Engineer: What surface does this binder cover?

Analyst: A stretch of helices and neighbouring loops on a bacterial 3-ketoacyl-ACP reductase, an enzyme of fatty acid synthesis. The structures and outcomes here all come from computational prediction, and real binding may differ.

Engineer: The target sequence is: MDRCPCRGCGAGIMPLAPIAQMDLETFDRIQRVNVRGTFVIDQLAARQVRNGGAIINFSTTITRLQAPTYGAYAASKGAVEAMSLILARELRGRDVTVNAVAPGPTATPLFFEGKSQEAIDHIASLNPMERLGTPADIAEVTAFLAGPGRWVNGQTIYANGGAA

The starting design, a 74-residue minibinder, is: MSILELLKKEYEELKKVFGNDEEGVISIWNKIKFLADQAFFNDKISKEEKKEVFKFAEEVMEEIEKRIEELEKQ

Modelled complex:
Amino acid sequence: MDRCPCRGCGAGIMPLAPIAQMDLETFDRIQRVNVRGTFVIDQLAARQVRNGGAIINFSTTITRLQAPTYGAYAASKGAVEAMSLILARELRGRDVTVNAVAPGPTATPLFFEGKSQEAIDHIASLNPMERLGTPADIAEVTAFLAGPGRWVNGQTIYANGGAA
Amino acid sequence: MSILELLKKEYEELKKVFGNDEEGVISIWNKIKFLADQAFFNDKISKEEKKEVFKFAEEVMEEIEKRIEELEKQ
Repeated sequence: MDRCPCRGCGAGIMPLAPIAQMDLETFDRIQRVNVRGTFVIDQLAARQVRNGGAIINFSTTITRLQAPTYGAYAASKGAVEAMSLILARELRGRDVTVNAVAPGPTATPLFFEGKSQEAIDHIASLNPMERLGTPADIAEVTAFLAGPGRWVNGQTIYANGGAA
Repeated sequence: MSILELLKKEYEELKKVFGNDEEGVISIWNKIKFLADQAFFNDKISKEEKKEVFKFAEEVMEEIEKRIEELEKQ
């Protein structure tokens, strides 16, 4: 609430808002980028992937944290998770895996910008590993799924230190 | 440099590194998408700038769709 503008304050366009308050143009844009974008890329990847290959989509830990104001975003990522599961089954016989990786808060310059150290420490404290993830943490999961992790297929892998 | 300017610069650099084939198109989109998602969690940028980031990502997706259509016509 404290970080969410009231109705009308943001000229009616907000990337994060309670479901009841979000304008539909913003909702549609989020779905176009996240859902349609993933769908189109998965179509291309499914046509081009070679035997032994892997398709990896990106979801978010927010789908499990269920944070207020993230409804449209989380819905779009839920669609990504569903598409990944189904595509894995459609590629039967191709020796191809399809998975979604759902990162938690990750230590990147974009994540840090505009946050106090106290806010960063608080976010890090929310998982039992008591730290932010790093780009390397996510890259290692992605590399495992792309290479030796052949028996992980049709799954959403939450890489968030146990936050959810 | 604004987050939007950084994303635009990154997109232009990715186009120099990746080819115009299917693998390159997938790689460019995945990297731009990741950065746009990271901007979603940035506390410094305004809600208006976040909107512009998603608008930019949408524009990139439209270019990607056109490129895919061109590849399929070969």

Can you tell me whether Val25Ala+Lys44Gly+Glu58Lys improves or worsens binding?

Analyst: It is predicted to worsen it greatly, leaving no reliable pose. In the parent, our best design so far, Val25 touches target Leu44, Lys44 pairs with target Glu113, and Glu58 forms salt bridges with target Arg29 and Arg32. Lysine could repel those arginines, but the substitutions share the blame.

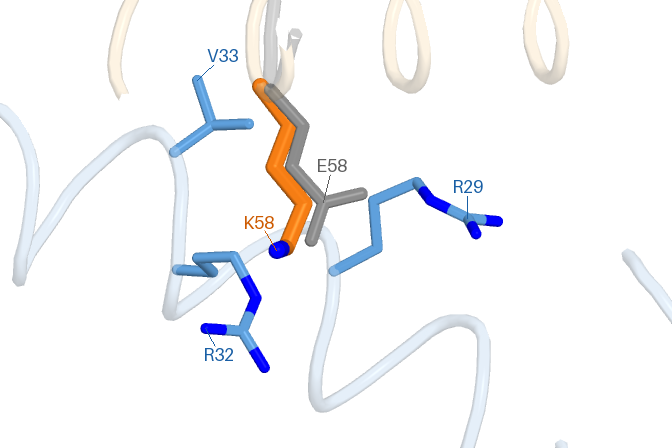
Glu58Lys laid onto the parent's pose near target Arg29, Arg32 and Val33, with the old side chain gray, the new orange and target residues blue. Dashes in these pictures mark polar contacts in a single prediction; a bond that most other predictions lack is treated as absent in the text.

Engineer: Is the Lys47Phe+Glu58Tyr variant a weaker or stronger partner?

Analyst: Weaker, by prediction, and its placement is uncertain. Binder Lys47 lies against target Met14 and Pro15, where a rigid ring may not fit. Tyrosine at 58 also gives up the charge that pairs with the target's arginines. Either could contribute.

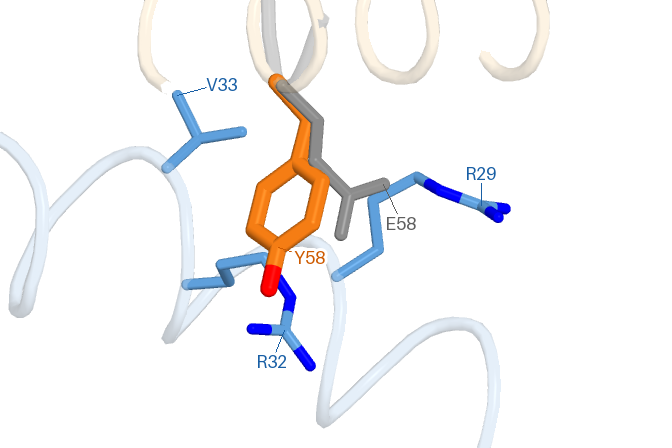
Glu58Tyr laid onto the parent's pose near target Arg29, Arg32 and Val33.

Engineer: Does Gln38Phe reduce the binder's affinity?

Analyst: Yes, predicted affinity falls, and no convincing pose emerges. Binder Gln38 hydrogen-bonds to target Thr108 and touches Leu110. Phenylalanine cannot make that bond, and its bulk may suit this loop poorly.

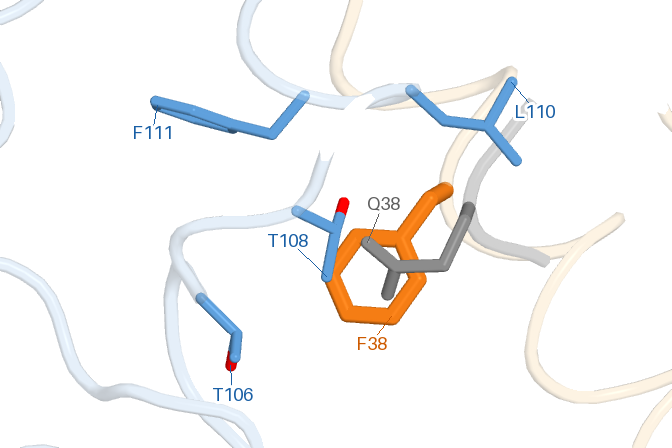
Gln38Phe with target Thr106, Thr108, Leu110 and Phe111.

Engineer: Suppose Met61Leu were present. Would this become a poorer binder?

Analyst: No, a far better one in the model, so it becomes the parent. On the binder's third helix, methionine touches target Gly37 and Val40, whereas leucine meets Arg32, Arg36 and Gly37. Binder Trp29 and Asp37 gain hydrogen bonds to the target's Gly37 backbone and Tyr73, respectively. Glycine leaves the target helix open to close approach, and a shorter, branched side chain may seat better there.

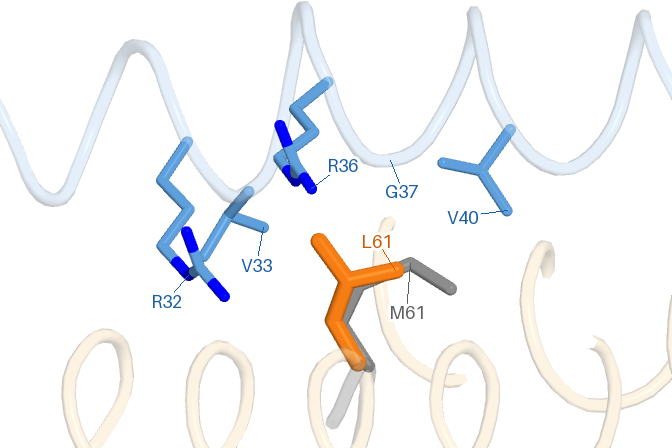
Met61Leu with target Arg32, Arg36, Gly37 and Val40.

Engineer: Does Glu22Asp+Phe40Leu+Leu61Lys improve binding or worsen it?

Analyst: It should worsen it sharply, and the model finds no dependable arrangement. Binder Glu22 hydrogen-bonds to target Gln48, and Phe40 rests on target Pro15, Leu16, Ile30 and Tyr73. Both get shorter, while lysine at 61 would bring positive charge near target Arg32 and Arg36. That repulsion is a plausible cause, though it isn't isolated.

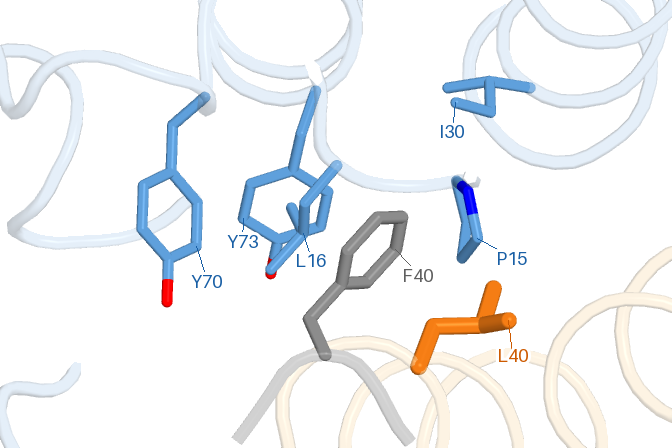
Phe40Leu laid onto the parent's pose near target Pro15, Leu16, Ile30 and Tyr73.

Engineer: Is Phe41Glu+Lys47Gln a weaker or stronger partner?

Analyst: Much stronger, the prediction suggests, and both substitutions carry forward. Binder Phe41 sits among target Ile62, Tyr70 and Tyr73. Glutamate still touches Ile62 and Tyr73 but adds hydrogen bonds to Thr60 and Tyr73. Binder Lys47 only leans on target Ile13 and Met14, while glutamine bonds to the backbone of Met14 and Leu16. Both seem to satisfy available polar groups, so I can't divide the credit.

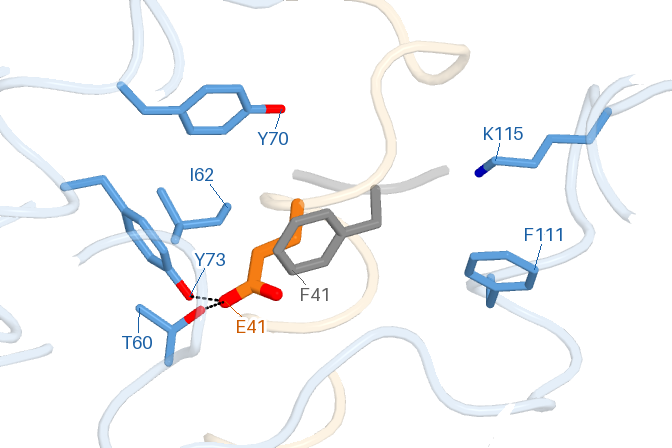
Phe41Glu with target Thr60, Ile62, Tyr70 and Tyr73.

Engineer: Does Asn30Lys+Lys51Asp reduce affinity?

Analyst: Yes, computed affinity drops steeply. Binder position 30 has no persistent contact before or after. Position 51 loses its salt bridge to target Asp23 and its contact with Thr26. The binder also shifts, and its Trp29 leaves target Val33 and Gly37.

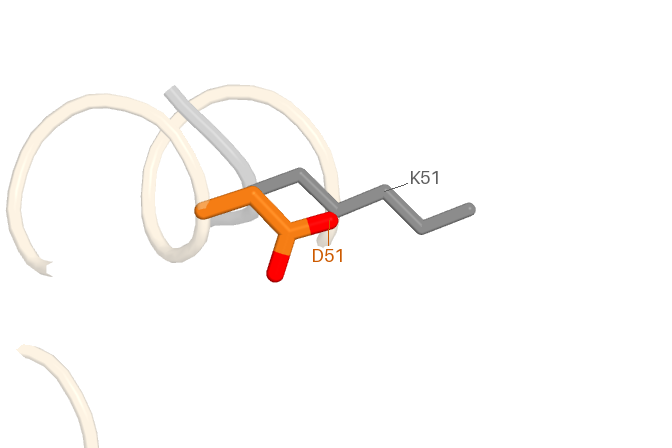
Lys51Asp with the old binder laid onto the new pose, and no target residue close enough to draw.

Engineer: With Lys51Asp alone, would it be a poorer binder?

Analyst: Yes, it is predicted to be poorer, though less drastically. The aspartate touches target Pro15 instead of pairing with Asp23. In this parent, giving up a salt bridge without a replacement probably explains the cost.

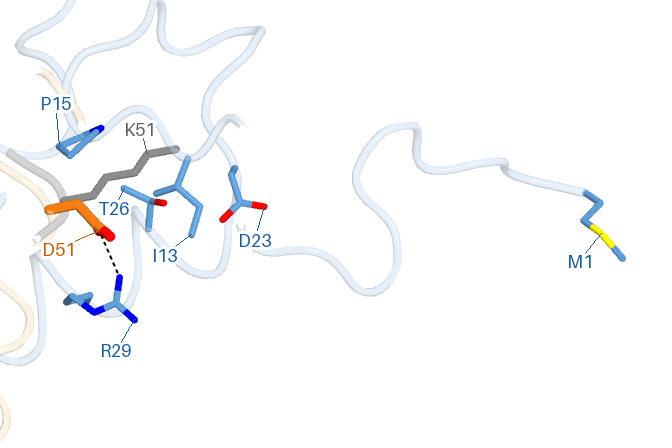
Lys51Asp with target Pro15, Asp23, Thr26 and Arg29.

Engineer: And does Asn30Lys alone improve or worsen binding?

Analyst: Neither; it looks neutral in the model, so the parent stays. On the binder's second helix, lysine reaches the backbone of target Ile56, where asparagine has no lasting partner. An extra hydrogen bond need not help, perhaps because it merely replaces one to water.

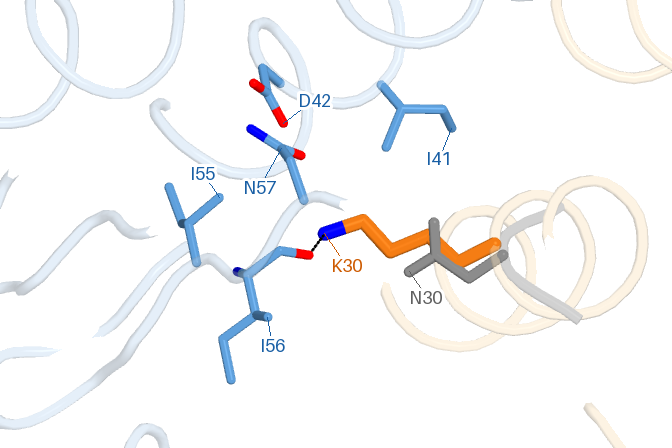
Asn30Lys with target Ile55, Ile56 and Asn57.

Engineer: Is Ile3Lys+Gln38Tyr+Glu65Tyr weaker or stronger?

Analyst: Far weaker, as predicted. Binder Lys3 keeps isoleucine's contact with target Leu110 and adds a salt bridge to Glu113. Tyr38 hydrogen-bonds to target Thr106 instead of Thr108, and Tyr65 replaces the salt bridge to target Arg36 with a hydrogen bond. Binder Trp29 and Leu35 lose packing. Those losses may outweigh the additions, but no single substitution can be blamed.

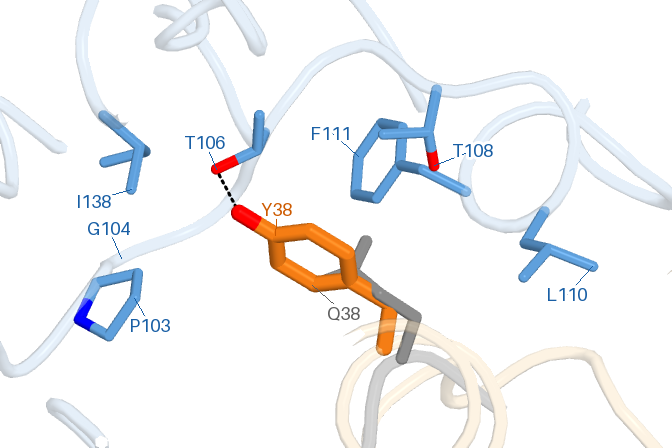
Gln38Tyr with target Thr106, Thr108, Leu110 and Phe111.

Engineer: Does Glu62Tyr+Leu71Trp reduce affinity?

Analyst: No, expected affinity stays about level, and neither is kept. Binder Glu62 only grazes target Arg32, and tyrosine finds no regular partner. Trp71 reaches target Leu44, which Leu71 does not, but binder Val25 loses that same contact, so this may be an even exchange.

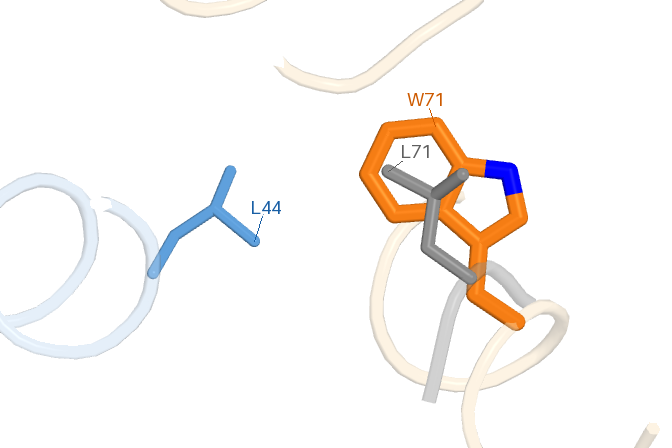
Leu71Trp with target Leu44.

Engineer: Suppose Lys44Ala+Lys51Asp+Phe54Met were present. A poorer binder?

Analyst: No, a better one in the prediction, and it becomes the parent. Binder Ala44 keeps lysine's contacts with target Gly114 and Lys115, without the like charge. Met54 keeps phenylalanine's contacts with target Arg29, Ile30 and Val33, but not Asn34. Asp51, unfavorable alone, now forms a salt bridge with target Arg29 and touches Ile13 and Pro15. The flexible methionine may permit that pairing, although the combination cannot prove it.

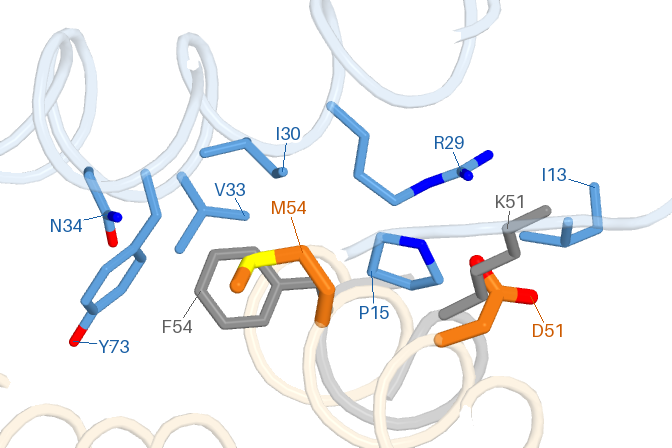
Phe54Met and Lys51Asp with target Ile13, Pro15, Arg29, Ile30 and Val33.

Engineer: Does Asn42Asp improve or worsen binding?

Analyst: Neither, the model suggests, so asparagine stays. In the binder's loop, it hydrogen-bonds to target Lys115 and the backbone of Leu110, Phe111 and Glu113. Aspartate swaps this for a salt bridge to Lys115, while binder Asp43 loses its own. The gains and losses seem to cancel.

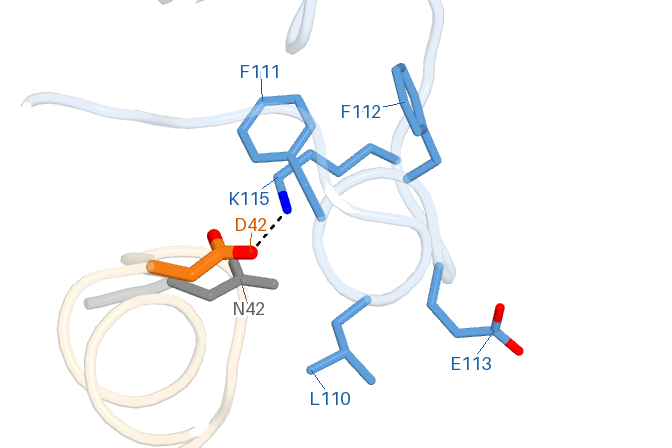
Asn42Asp with target Leu110, Phe111, Glu113 and Lys115.

Engineer: Is Glu22Gln+Ile26Ala a weaker or stronger partner?

Analyst: Much weaker by prediction, with no trustworthy pose. Binder Glu22 touches target Leu44 and Gln48, and Ile26 covers target Ile41, Leu44 and Ala45. Alanine would leave much of that hydrophobic patch uncovered. I suspect that most, though the lost charge at 22 could matter too.

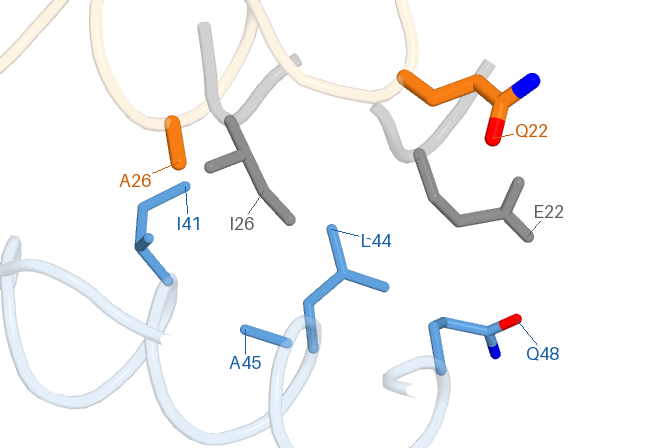
Glu22Gln and Ile26Ala laid onto the parent's pose near target Ile41, Leu44, Ala45 and Gln48.

Engineer: Does Asp37Ile+Gln38Thr+Ala44Asp reduce affinity?

Analyst: Yes, modelled affinity falls heavily. Binder Asp37 bonds to target Tyr73 and pairs with Lys77, whereas isoleucine merely rests against Lys77. Thr38 settles on target Leu110 and Phe111, which glutamine only brushes, and Asp44 gains a salt bridge to target Lys115. Leaving Lys77 without its partner may outweigh both gains.

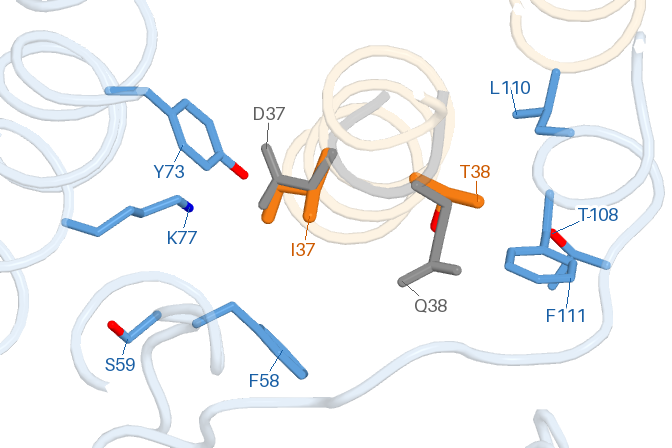
Gln38Thr and Asp37Ile with target Tyr73, Lys77, Leu110 and Phe111.

Engineer: With Lys33Asn+Phe40Leu+Gln47Asn, would it be poorer?

Analyst: No, it is expected to be about as good, and the parent stands. Binder Asn33 keeps the hydrogen bond to target Asn34 and removes a positive charge near Lys77. Leu40 keeps target Tyr73 and gains a backbone bond to Tyr70, but loses Pro15 and Leu16. Asn47 loses the bond to target Leu16. Relieved repulsion may offset the lost contacts, and leucine at 40 is tolerated in this company.

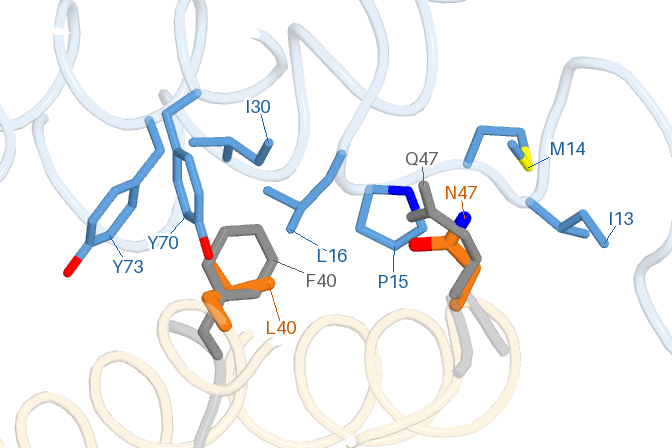
Phe40Leu and Gln47Asn with target Pro15, Leu16, Tyr70 and Tyr73.

Engineer: Can you tell me whether Ala57Met improves or worsens binding?

Analyst: Neither; the prediction is about level, so it isn't adopted. On the binder's third helix, both side chains touch target Val33. Methionine appears to fit, but its extra length finds no new partner.

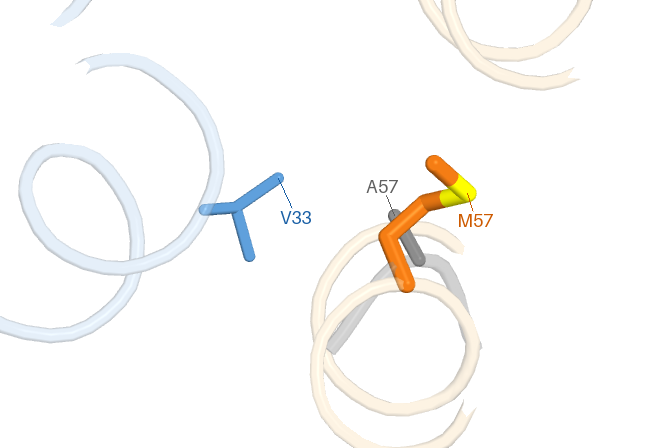
Ala57Met with target Val33.

Engineer: Is Ile3Gln+Asp43Glu weaker or stronger?

Analyst: Far weaker, the computation indicates. Binder Ile3 touches target Leu110 and Glu113, while glutamine keeps only Leu110. Glu43 hydrogen-bonds to target Tyr70 instead of pairing with Lys115, and binder Leu35 comes off Leu110. Both substitutions may loosen the hold on this target loop, though the contacts don't fully explain so large a drop.

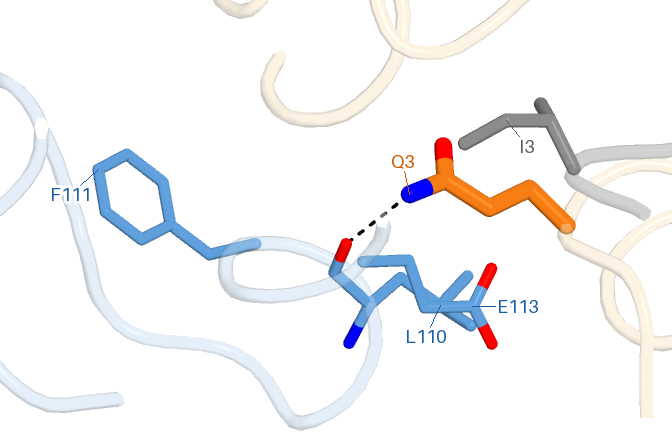
Ile3Gln with target Leu110, Phe111 and Glu113.

Engineer: Does Glu41Ala+Ala57Phe+Leu61Tyr reduce affinity?

Analyst: Yes, predicted affinity drops greatly, and no pose is credible. Alanine cannot make binder Glu41's hydrogen bonds to target Thr60 and Tyr73. Rings at 57 and 61 could also crowd target Val33 and Gly37. Their separate effects are unknown.

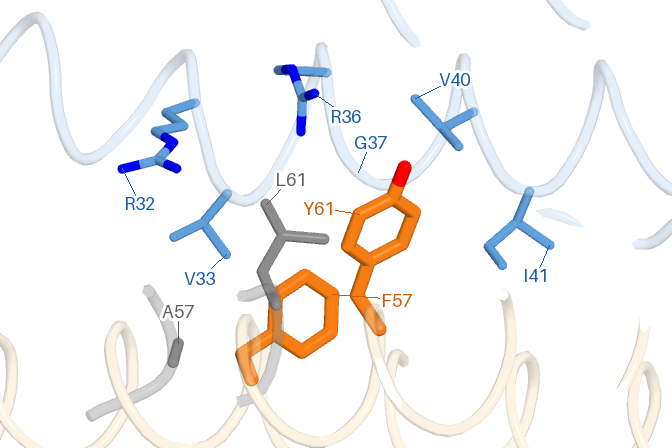
Leu61Tyr and Ala57Phe laid onto the parent's pose near target Val33, Arg36, Gly37 and Val40.

Engineer: Which candidate is best overall?

Analyst: The one carrying Phe41Glu+Lys44Ala+Lys47Gln+Lys51Asp+Phe54Met+Met61Leu. It is predicted to bind far better than the start, with a confidently modelled interface.

Its sequence is: MSILELLKKEYEELKKVFGNDEEGVISIWNKIKFLADQAFENDAISQEEKDEVMKFAEEVLEEIEKRIEELEKQ

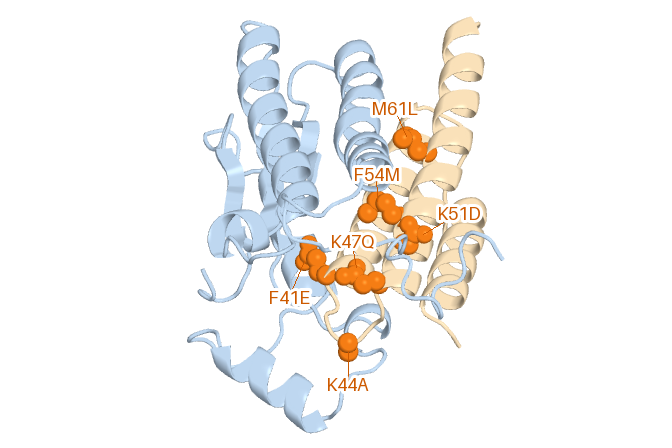
The whole final complex, with the target pale blue, the binder pale orange and side chains that differ from the start as orange spheres.

Engineer: So what does this target want from a binder?

Analyst: The predictions favor hydrophobic cover along the target helix running from Ile30 to Ala45, supplied by binder Ile26, Trp29, Met54 and Leu61. Leucine at 61 has the clearest individual support. Binder Ile3, Leu6, Leu7 and Leu35 similarly surround target Leu110, and Phe40 covers target Pro15, Leu16 and Tyr73.

They also favor acids facing the target's positive charges: binder Asp37 with Lys77, Asp43 with Lys115, Glu58 with Arg29 and Arg32, Glu65 with Arg36, and Glu72 with Arg47. Binder Asp51 joins them, but only in the combination where it reaches Arg29. Hydrogen bonding suits binder Glu41, beside target Thr60 and Tyr73, and binder Asn42 and Gln47, beside the backbone of target loops.

The predictions argue against an aromatic ring at binder 38. More tentatively, because these substitutions come in groups, avoid lysine or tyrosine at binder 58 and 61, alanine at 26 or 41, and polar replacements at 3. Added contacts alone do not guarantee a predicted gain, especially when existing packing or charge pairs are lost.